The target is a glutaredoxin family protein from an Acidobacteriota bacterium.

Target sequence: MVMTITIYSRPGCHLCDEMKAVVTRTLERAGGDVRVEEVDISTDRDLEARYGLEIPVLLVSGRKVAKYRISEQELLRVIDQPQ

Starting antibody Fv, numbered sequentially along each chain: VH: DVQLQESGPSLVKPSQTLSLTCSVTGDSITNYMLSWIRKFPGNRLEYMGYVYSDGSPEYNPSLKSRISITRDTSKNQYYLDLNSVTTEDTATYYCANGAFDYWGQGTLVTVSA VL: DIVLTQSPATLSVTPGNSVSLSCRASQSVDDDLHWYQQKSHESPRLLIKAVSLLMSGIPSRFSGSGSGTDFTLSINSVETEDFGMYFCQQTGSTPLTFGGGTKLEIK

Structure prediction before any mutation:
Amino acid sequence: MVMTITIYSRPGCHLCDEMKAVVTRTLERAGGDVRVEEVDISTDRDLEARYGLEIPVLLVSGRKVAKYRISEQELLRVIDQPQ
Amino acid sequence: DVQLQESGPSLVKPSQTLSLTCSVTGDSITNYMLSWIRKFPGNRLEYMGYVYSDGSPEYNPSLKSRISITRDTSKNQYYLDLNSVTTEDTATYYCANGAFDYWGQGTLVTVSA
Amino acid sequence: DIVLTQSPATLSVTPGNSVSLSCRASQSVDDDLHWYQQKSHESPRLLIKAVSLLMSGIPSRFSGSGSGTDFTLSINSVETEDFGMYFCQQTGSTPLTFGGGTKLEIK
């Protein structure tokens, strides 16, 4: 099964840029087949209503694992614990 | 960089409608959430409402019967209308983005006969 | 509505000393608690997001802690530029609410 990392974000979000960088660096260390999906919530009213005040939101295979920020160490731990 | 600027009258009479404009530069408001916040004398802050990226509003229930928040994407502006004001609506009015990391400078509105 | 109670209302401190400002929520706001600084004639400035996430450009002498209903903003070795109002805000429940503020002033 291919693991999917989803990042809910919007344009102009500095914390979102920081989280994307953490994901990129962590995946370079982890190695393996992981799909990364970035979703702009400003184009979806329901997502914006649900997540607009807590972006970025990080999901791993559909499970919300963090909002605002995550460390590389914590993300690596999450990726290494398959569900 | 995104900048926000409030404008409107500094004096409004009781029972009238308070109308303010938030002008946005540095980005298109079609991708933007915006809030109105006011600060009363005595330093109490009150969230008034949001406008979502699709233009739909969500209001503080305490103001719902009197408040309207709208926008004009061609002018890159948001508008606040507060009906039937009293002296208790005297405050400094701010607009801020959805993350609350960009705020306008604020505009003082006094409600007085 | 979730009420945020900040204490003390005024805190007098000599520069160089450390202080802690309290914010207590009337019900749990999880980690959706944020801190703002507002100096005279300025707009509010976001210092800390989600309890403890220090915003870019904010000095490391600022820190936040707490969870659920009890939250603390700490300033280690207060500097003269730190005097002003401090507000907590919750975004865990609508309507969004702010605390009543703590005024930090020179002793």
């Amino acid at each position: 099964m291919v693991m999917t990392i989803t990042i809910y974000s919007r344009p102009g979000c500095h914390l979102c840029d920081e989280m994307k960088a953490v994901v990129t660096r962590t995946l370079e260390r982890a190695g393996g087949d992981v799909r990364v999906e970035e979703v702009d919530i400003s184009t979806d009213r329901d997502l914006e209503a649900r997540y607009g005040l807590e972006i970025p939101v990080l999901l791993v295979s559909g499970r919300k694992v963090a909002k605002y920020r995550i460390s590389e160490q914590e993300l690596l731990r999450v990726i290494d614990q398959p569900q | 960089d995104v900048q926000l600027q409030e404008s409107g009258p500094s004096l409004v009479k009781p029972s009238q409608t308070l109308s303010l404009t938030c002008s946005v530069t540095g980005d298109s408001i079609t991708n933007y959430m915006l809030s109105w916040i006011r600060k009363f004398p005595g330093n109490r802050l009150e969230y008034m409402g949001y406008v979502y990226s699709d233009g739909s509003p969500e209001y503080n229930p305490s103001l719902k019967s009197r408040i309207s928040i709208t926008r004009d994407t061609s002018k890159n502006q948001y508008y606040l209308d507060l009906n039937s004001v009293t002296t208790e609506d005297t405050a400094t009015y701010y607009c801020a983005n959805g993350a609350f990391d960009y705020w306008g400078q604020g505009t003082l509105v006094t409600v007085s006969a | 509505d979730i009420v945020l109670t900040q204490s003390p209302a005024t805190l007098s401190v000599t520069p160089g000393n450390s202080v802690s400002l309290s914010c207590r929520a009337s019900q749990s706001v999880d980690d959706d608690l944020h801190w703002y600084q507002q100096k005279s004639h300025e707009s509010p400035r976001l210092l800390i997001k989600a309890v403890s996430l220090l915003m870019s450009g904010i000095p490391s002498r600022f820190s936040g802690s707490g969870s659920g209903t009890d939250f603390t903003l700490s300033i280690n070795s207060v500097e003269t530029e730190d005097f002003g109002m401090y507000f907590c805000q919750q975004t865990g429940s609508t309507p969004l609410t702010f605390g009543g503020g703590t005024k930090l002033e020179i002793k």

All structures and binding changes described here are computed predictions, not experimental observations.

Heavy D54→Y is predicted to impair binding. In the starting design, this CDR-H2 aspartate lies against target R45, a reasonable place for a negative charge. The tyrosine version yields no reliable structure, so its contacts cannot explain the result. The starting design remains the incumbent, the best so far.

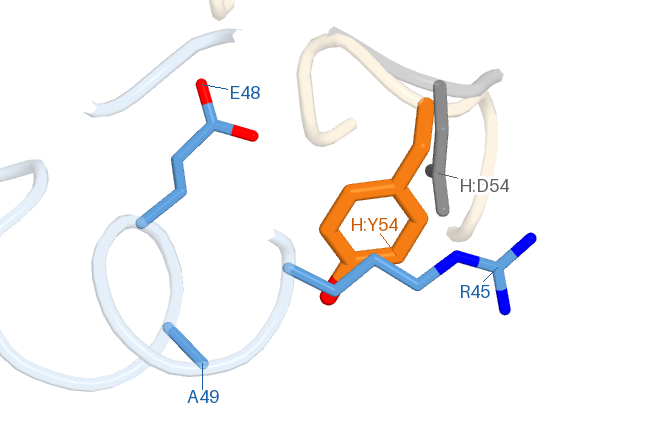
Heavy D54→Y near target R45, E48 and A49, with the old side chain in gray, the new one in orange and target residues in blue. These views use one predicted model apiece and draw its polar contacts as dashes; some don't hold up in repeat predictions, and the text doesn't count them.

With heavy N31→Q + Y50→A, the antibody is expected to be a much weaker binder. Heavy N31, in CDR-H1, hydrogen-bonds through its backbone to target R10, while heavy Y50, in CDR-H2, rests against target L53. Alanine removes an aromatic surface suited to leucine, but the mutant's placement is uncertain and neither mutation can be blamed individually. Both are dropped.

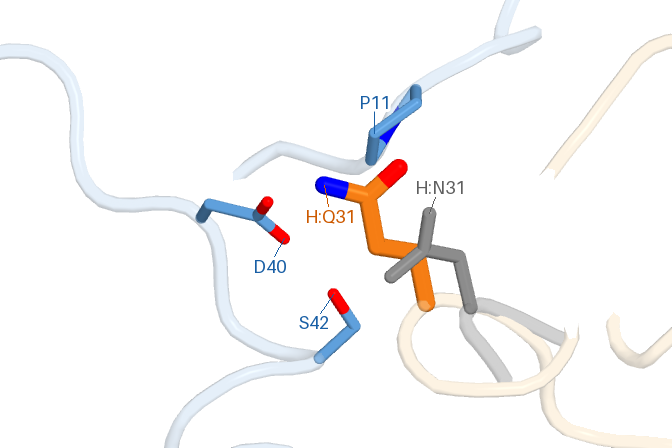
Heavy N31→Q beside target P11, D40 and S42.

Light K49→L is predicted to improve binding. This framework position touches target L15 and Y68 both before and after the mutation. Since the partners stay the same, the likely gain is chemical: leucine fits against hydrophobic side chains without bringing a charge that would prefer water. This design becomes the incumbent.

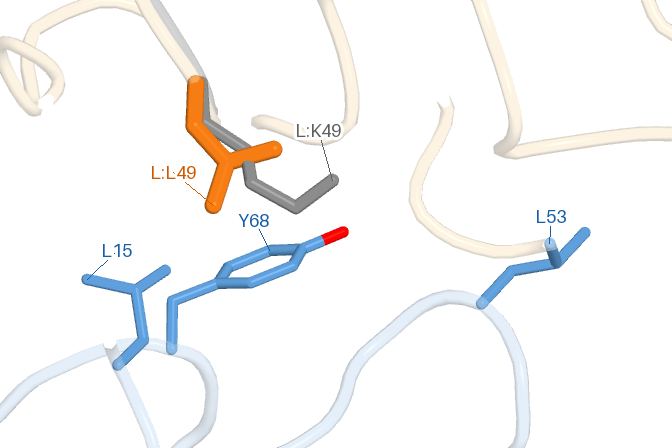
Light K49→L with target L15, L53 and Y68.

On this background, heavy D54→Y gives what is expected to be a weaker binder. The incumbent's aspartate forms a salt bridge with target R45, which tyrosine can only lean against. Heavy Y52 and S56 also lose their contacts with R45, and heavy Y50 leaves target L53. A new hydrogen bond from heavy S53 to the backbone of target S42 apparently does not compensate, and the aspartate stays.

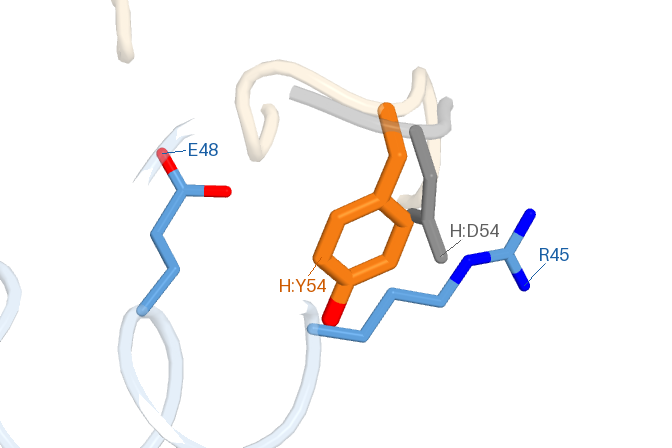
Heavy D54→Y next to target R45 and E48.

Heavy F100→L + light L54→R is predicted to leave binding about the same. Heavy F100, in CDR-H3, only grazes target L53, and leucine there makes no lasting contact. Light L54, in CDR-L2, has a backbone hydrogen bond to target R69 that disappears in the arginine version. Neither contact seems essential, and the incumbent is retained.

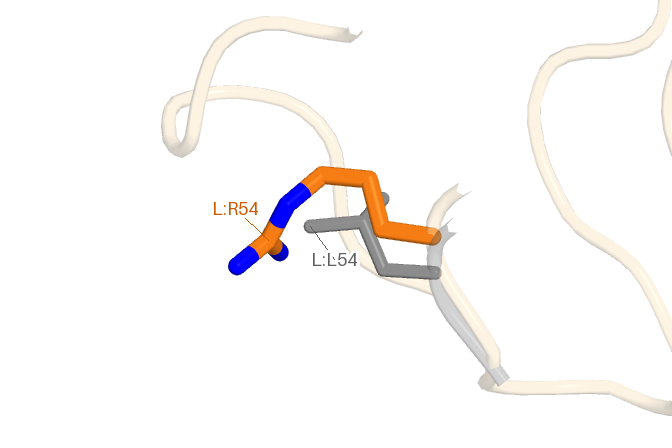
Light L54→R, with no target residue close enough to be drawn.

Little change in binding is predicted for light L54→Y. The hydrogen bond to target R69 survives, which is reasonable because it uses the antibody's backbone. The aromatic ring finds no partner of its own, suggesting that this side chain contributes little to the interface. The mutation is not kept.

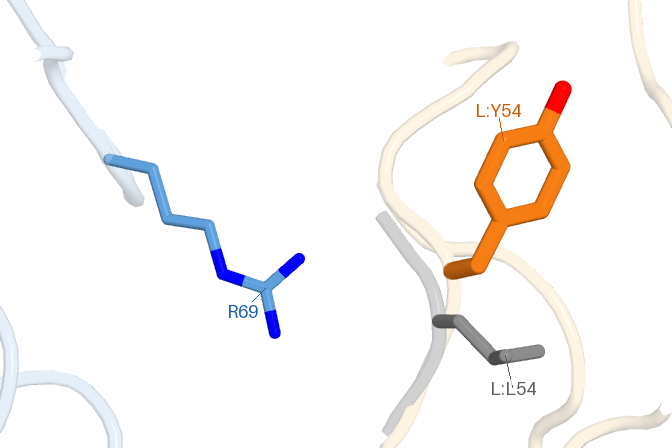
Light L54→Y near target R69.

The design carrying heavy D54→E + light D32→F is expected to be a weaker binder. Glutamate preserves the salt bridge to target R45. In CDR-L1, phenylalanine replaces an aspartate that sits uncomfortably near target E54, and settles against that residue. However, it gives up the aspartate's salt bridge to target K67 and hydrogen bond to target Y68, while heavy Y50 loses touch with target L53. Those losses may outweigh the relief of repulsion, although the longer glutamate could also contribute. Neither mutation is adopted.

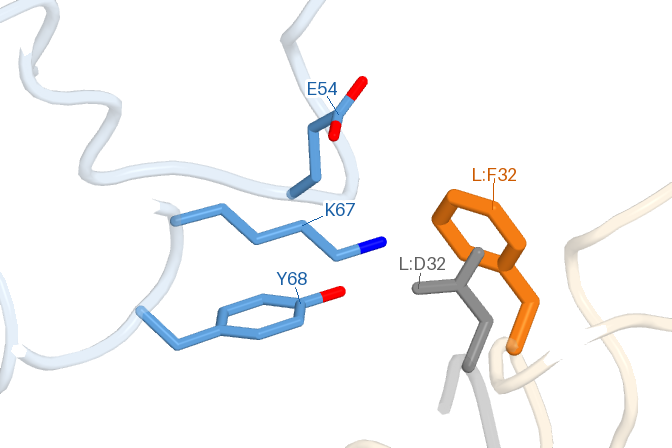
Light D32→F among target E54, K67 and Y68.

Heavy Y32→Q is expected to make a stronger binder. The CDR-H1 tyrosine has no consistent contact with the target, whereas glutamine hydrogen-bonds to the backbone of target P11. A flexible side chain ending in an amide is well suited to reaching a loop's exposed carbonyl, which plausibly explains the gain. Heavy D54 no longer lies snugly against target R45 but keeps its salt bridge. This is the new incumbent.

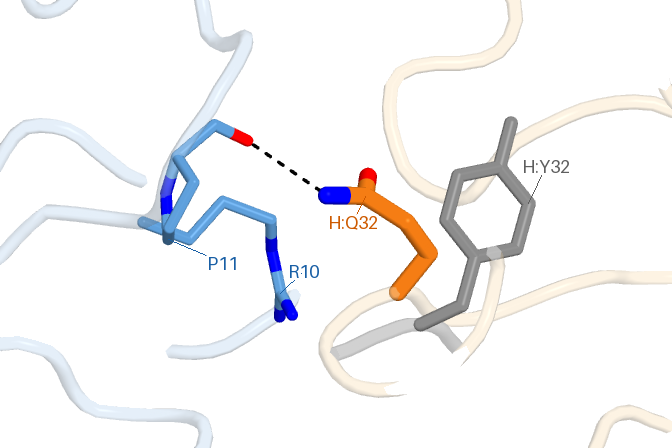
Heavy Y32→Q beside target R10 and P11.

Together, heavy Y50→R + D54→Y are predicted to impair binding. Arginine maintains the contact with target L53. The new tyrosine lies along target T43, D44 and R45 and hydrogen-bonds to their backbone, and heavy S53 reaches the backbone of target S42. Yet the salt bridge to R45 goes, as do that residue's contacts with heavy Y52 and S56 and the hydrogen bond from heavy S53 to target R10. New contacts evidently need not repay those they displace, and the incumbent stands.

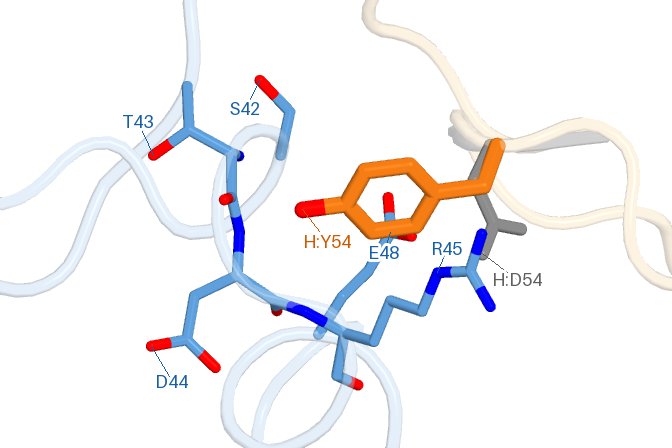
Heavy D54→Y alongside target S42, T43, D44, R45 and E48.

For heavy Y50→R + A99→Q, predicted binding is essentially unchanged. Arginine again takes over the contact with target L53. In CDR-H3, where alanine has no stable partner, glutamine touches target I55 and hydrogen-bonds to its backbone. Heavy F100 and light T91 close in on target L53, and heavy D54 on target R45, but heavy M33 loses target R10. The mutations could be offsetting each other or each doing little. The pair is not carried forward.

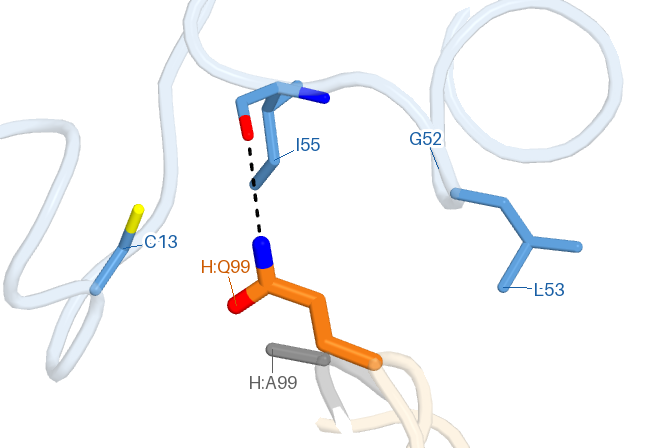
Heavy A99→Q with target C13, G52, L53 and I55.

Applied alone to the current incumbent, heavy D54→Y is predicted to impair binding. A simple contact with target R45 replaces the salt bridge. Heavy S53 again gains the backbone of target S42 while losing target R10, and heavy Y52 and S56 disengage from R45. The recurring pattern suggests that the bulky ring disturbs neighboring CDR-H2 residues as well as removing a charge. The mutation is rejected.

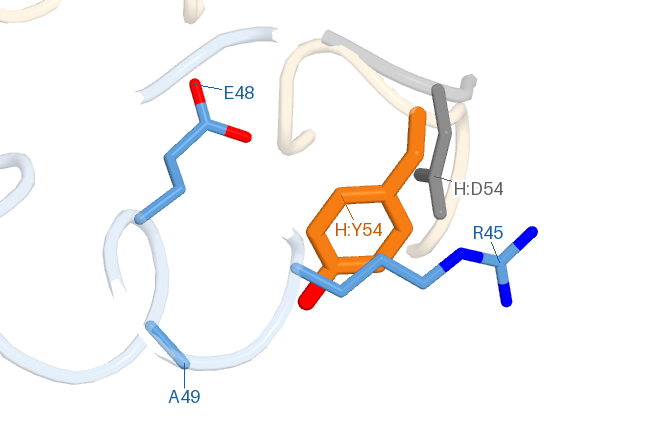
Heavy D54→Y close to target R45, E48 and A49.

Heavy G98→M is expected to bind about as well as the incumbent. The CDR-H3 glycine scarcely reaches target L53, while methionine makes a proper hydrophobic contact with it, and light D32 regains a hydrogen bond to target Y68. The contacts do not explain why these additions bring no benefit. Glycine is retained.

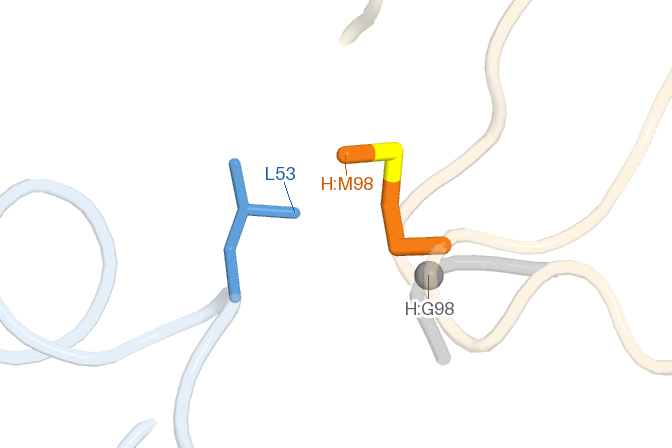
Heavy G98→M beside target L53.

Heavy N31→T + A99→Q is predicted to improve binding. Like the asparagine before it, threonine touches target P11 and hydrogen-bonds through its backbone to target R10. Glutamine once more supplies the hydrogen bond to the backbone of target I55 that alanine lacks. It is tempting to credit that bond, but it also appears in the heavy Y50→R + A99→Q design with no net gain, and threonine may subtly improve the loop's fit. The credit belongs to the pair, and both enter the incumbent.

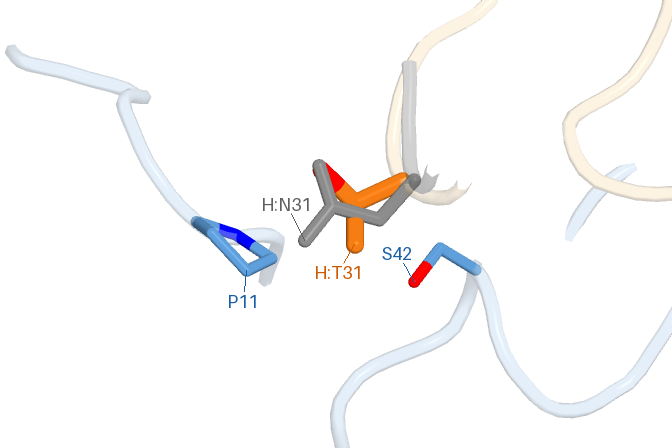
Heavy N31→T near target P11 and S42.

In this setting, heavy D54→Y is predicted to have little effect on binding. Tyrosine still trades the salt bridge for a plain contact with target R45, heavy Y52 and S56 still lose that residue, and heavy S53 still swaps target R10 for the backbone of target S42. This time, heavy Q99 also gains a contact with target C13, which may cushion the losses. A mutation's cost can thus depend on its background. With nothing gained, the incumbent holds.

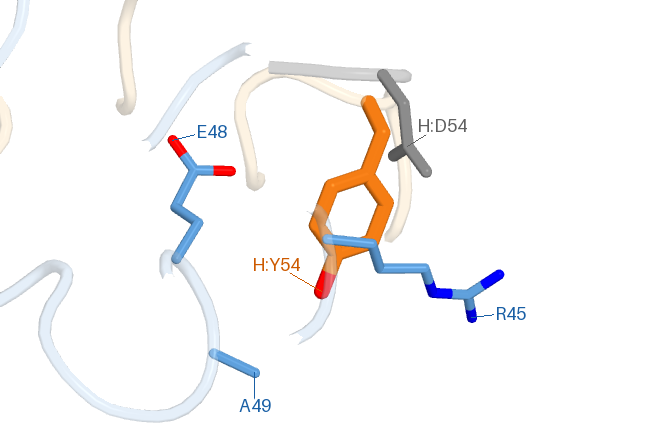
Heavy D54→Y with target R45, E48 and A49.

A weaker binder is expected from heavy T31→N + M33→Y. The restored asparagine keeps the same contacts with target R10 and P11. At heavy position 33, in CDR-H1, methionine lies against target R10, E48 and G52; tyrosine exchanges E48 for target L53 and hydrogen-bonds to the backbone of G52. Meanwhile, heavy Q32 loses its bond to target P11. The rigid ring may shift the loop, though giving up threonine could matter too. Both mutations are discarded.

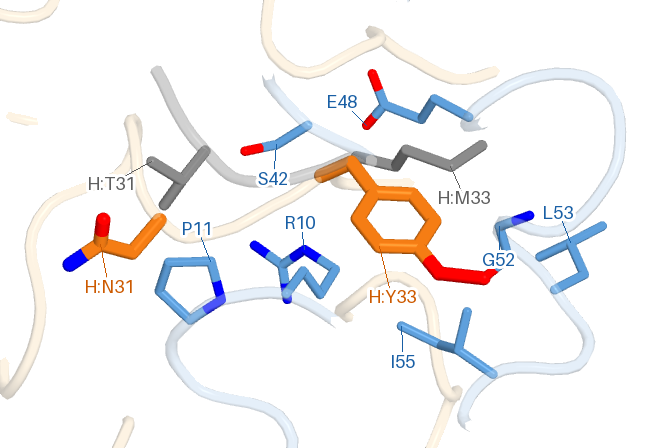
Heavy M33→Y and T31→N amid target R10, P11, S42, E48, G52, L53 and I55.

Heavy T31→I + F100→W is predicted to impair binding. Isoleucine retains neither the backbone bond to target R10 nor the contact with target P11, and heavy S53 also loses R10. Tryptophan meets target L53 more fully than phenylalanine does, heavy D54 moves closer to target R45, and light D32 hydrogen-bonds to target Y68. The loosened hold on the R10 loop is a plausible cause, though the mutations are not tested separately. The incumbent is unchanged.

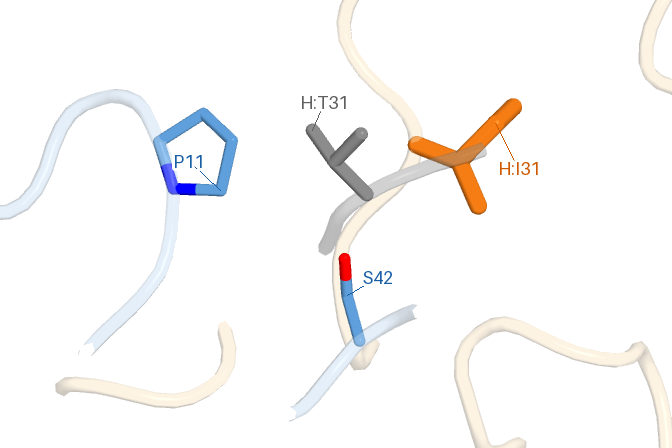
Heavy T31→I beside target P11 and S42.

The best design overall carries heavy N31→T + Y32→Q + A99→Q together with light K49→L. It is expected to be a much stronger binder than the starting antibody, and its modelled interface is moderately confident.

Final sequence: VH: DVQLQESGPSLVKPSQTLSLTCSVTGDSITTQMLSWIRKFPGNRLEYMGYVYSDGSPEYNPSLKSRISITRDTSKNQYYLDLNSVTTEDTATYYCANGQFDYWGQGTLVTVSA VL: DIVLTQSPATLSVTPGNSVSLSCRASQSVDDDLHWYQQKSHESPRLLILAVSLLMSGIPSRFSGSGSGTDFTLSINSVETEDFGMYFCQQTGSTPLTFGGGTKLEIK

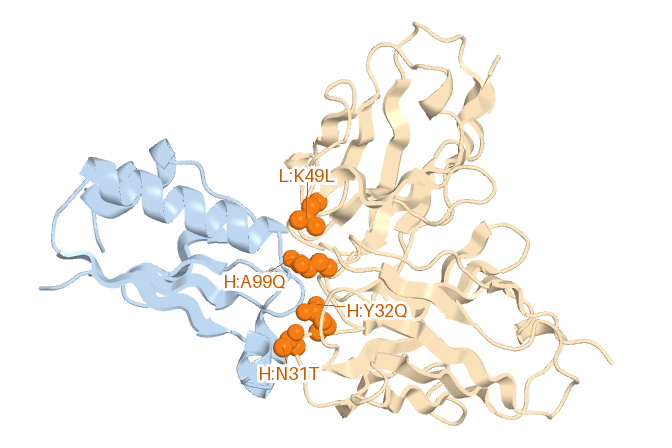
The final complex, with the target in pale blue, the antibody in pale orange and the side chains that differ from the start as orange spheres.

Against this target, the predictions favor polar side chains that reach exposed backbone. Glutamine at heavy 32 serves target P11, and glutamine at heavy 99 serves target I55, though the latter is supported only in combination with threonine at heavy 31. That small polar residue and the flexible methionine at heavy 33 help hold the loop around target R10. At light 49, facing target Y68 alongside light A50 and L53, hydrophobic leucine is preferred to lysine.

The target's positive charges call for acidic partners: heavy D54 for R45, and light D31 and D32 for K67, even with target E54 nearby. The aromatic heavy Y52 and the small hydroxyl side chains of heavy S53 and S56 complete the surface against the helix bearing target R45 and E48.

The predictions argue against adding bulk at the expense of these contacts. Tyrosine at heavy 54 is at best neutral, and the combinations containing tyrosine at heavy 33, isoleucine at heavy 31 or phenylalanine at light 32 all fare worse, as does the pairing of glutamine at heavy 31 with alanine at heavy 50. Extra hydrophobic contact with target L53 and new side chains at light 54 offer no evident predicted gain.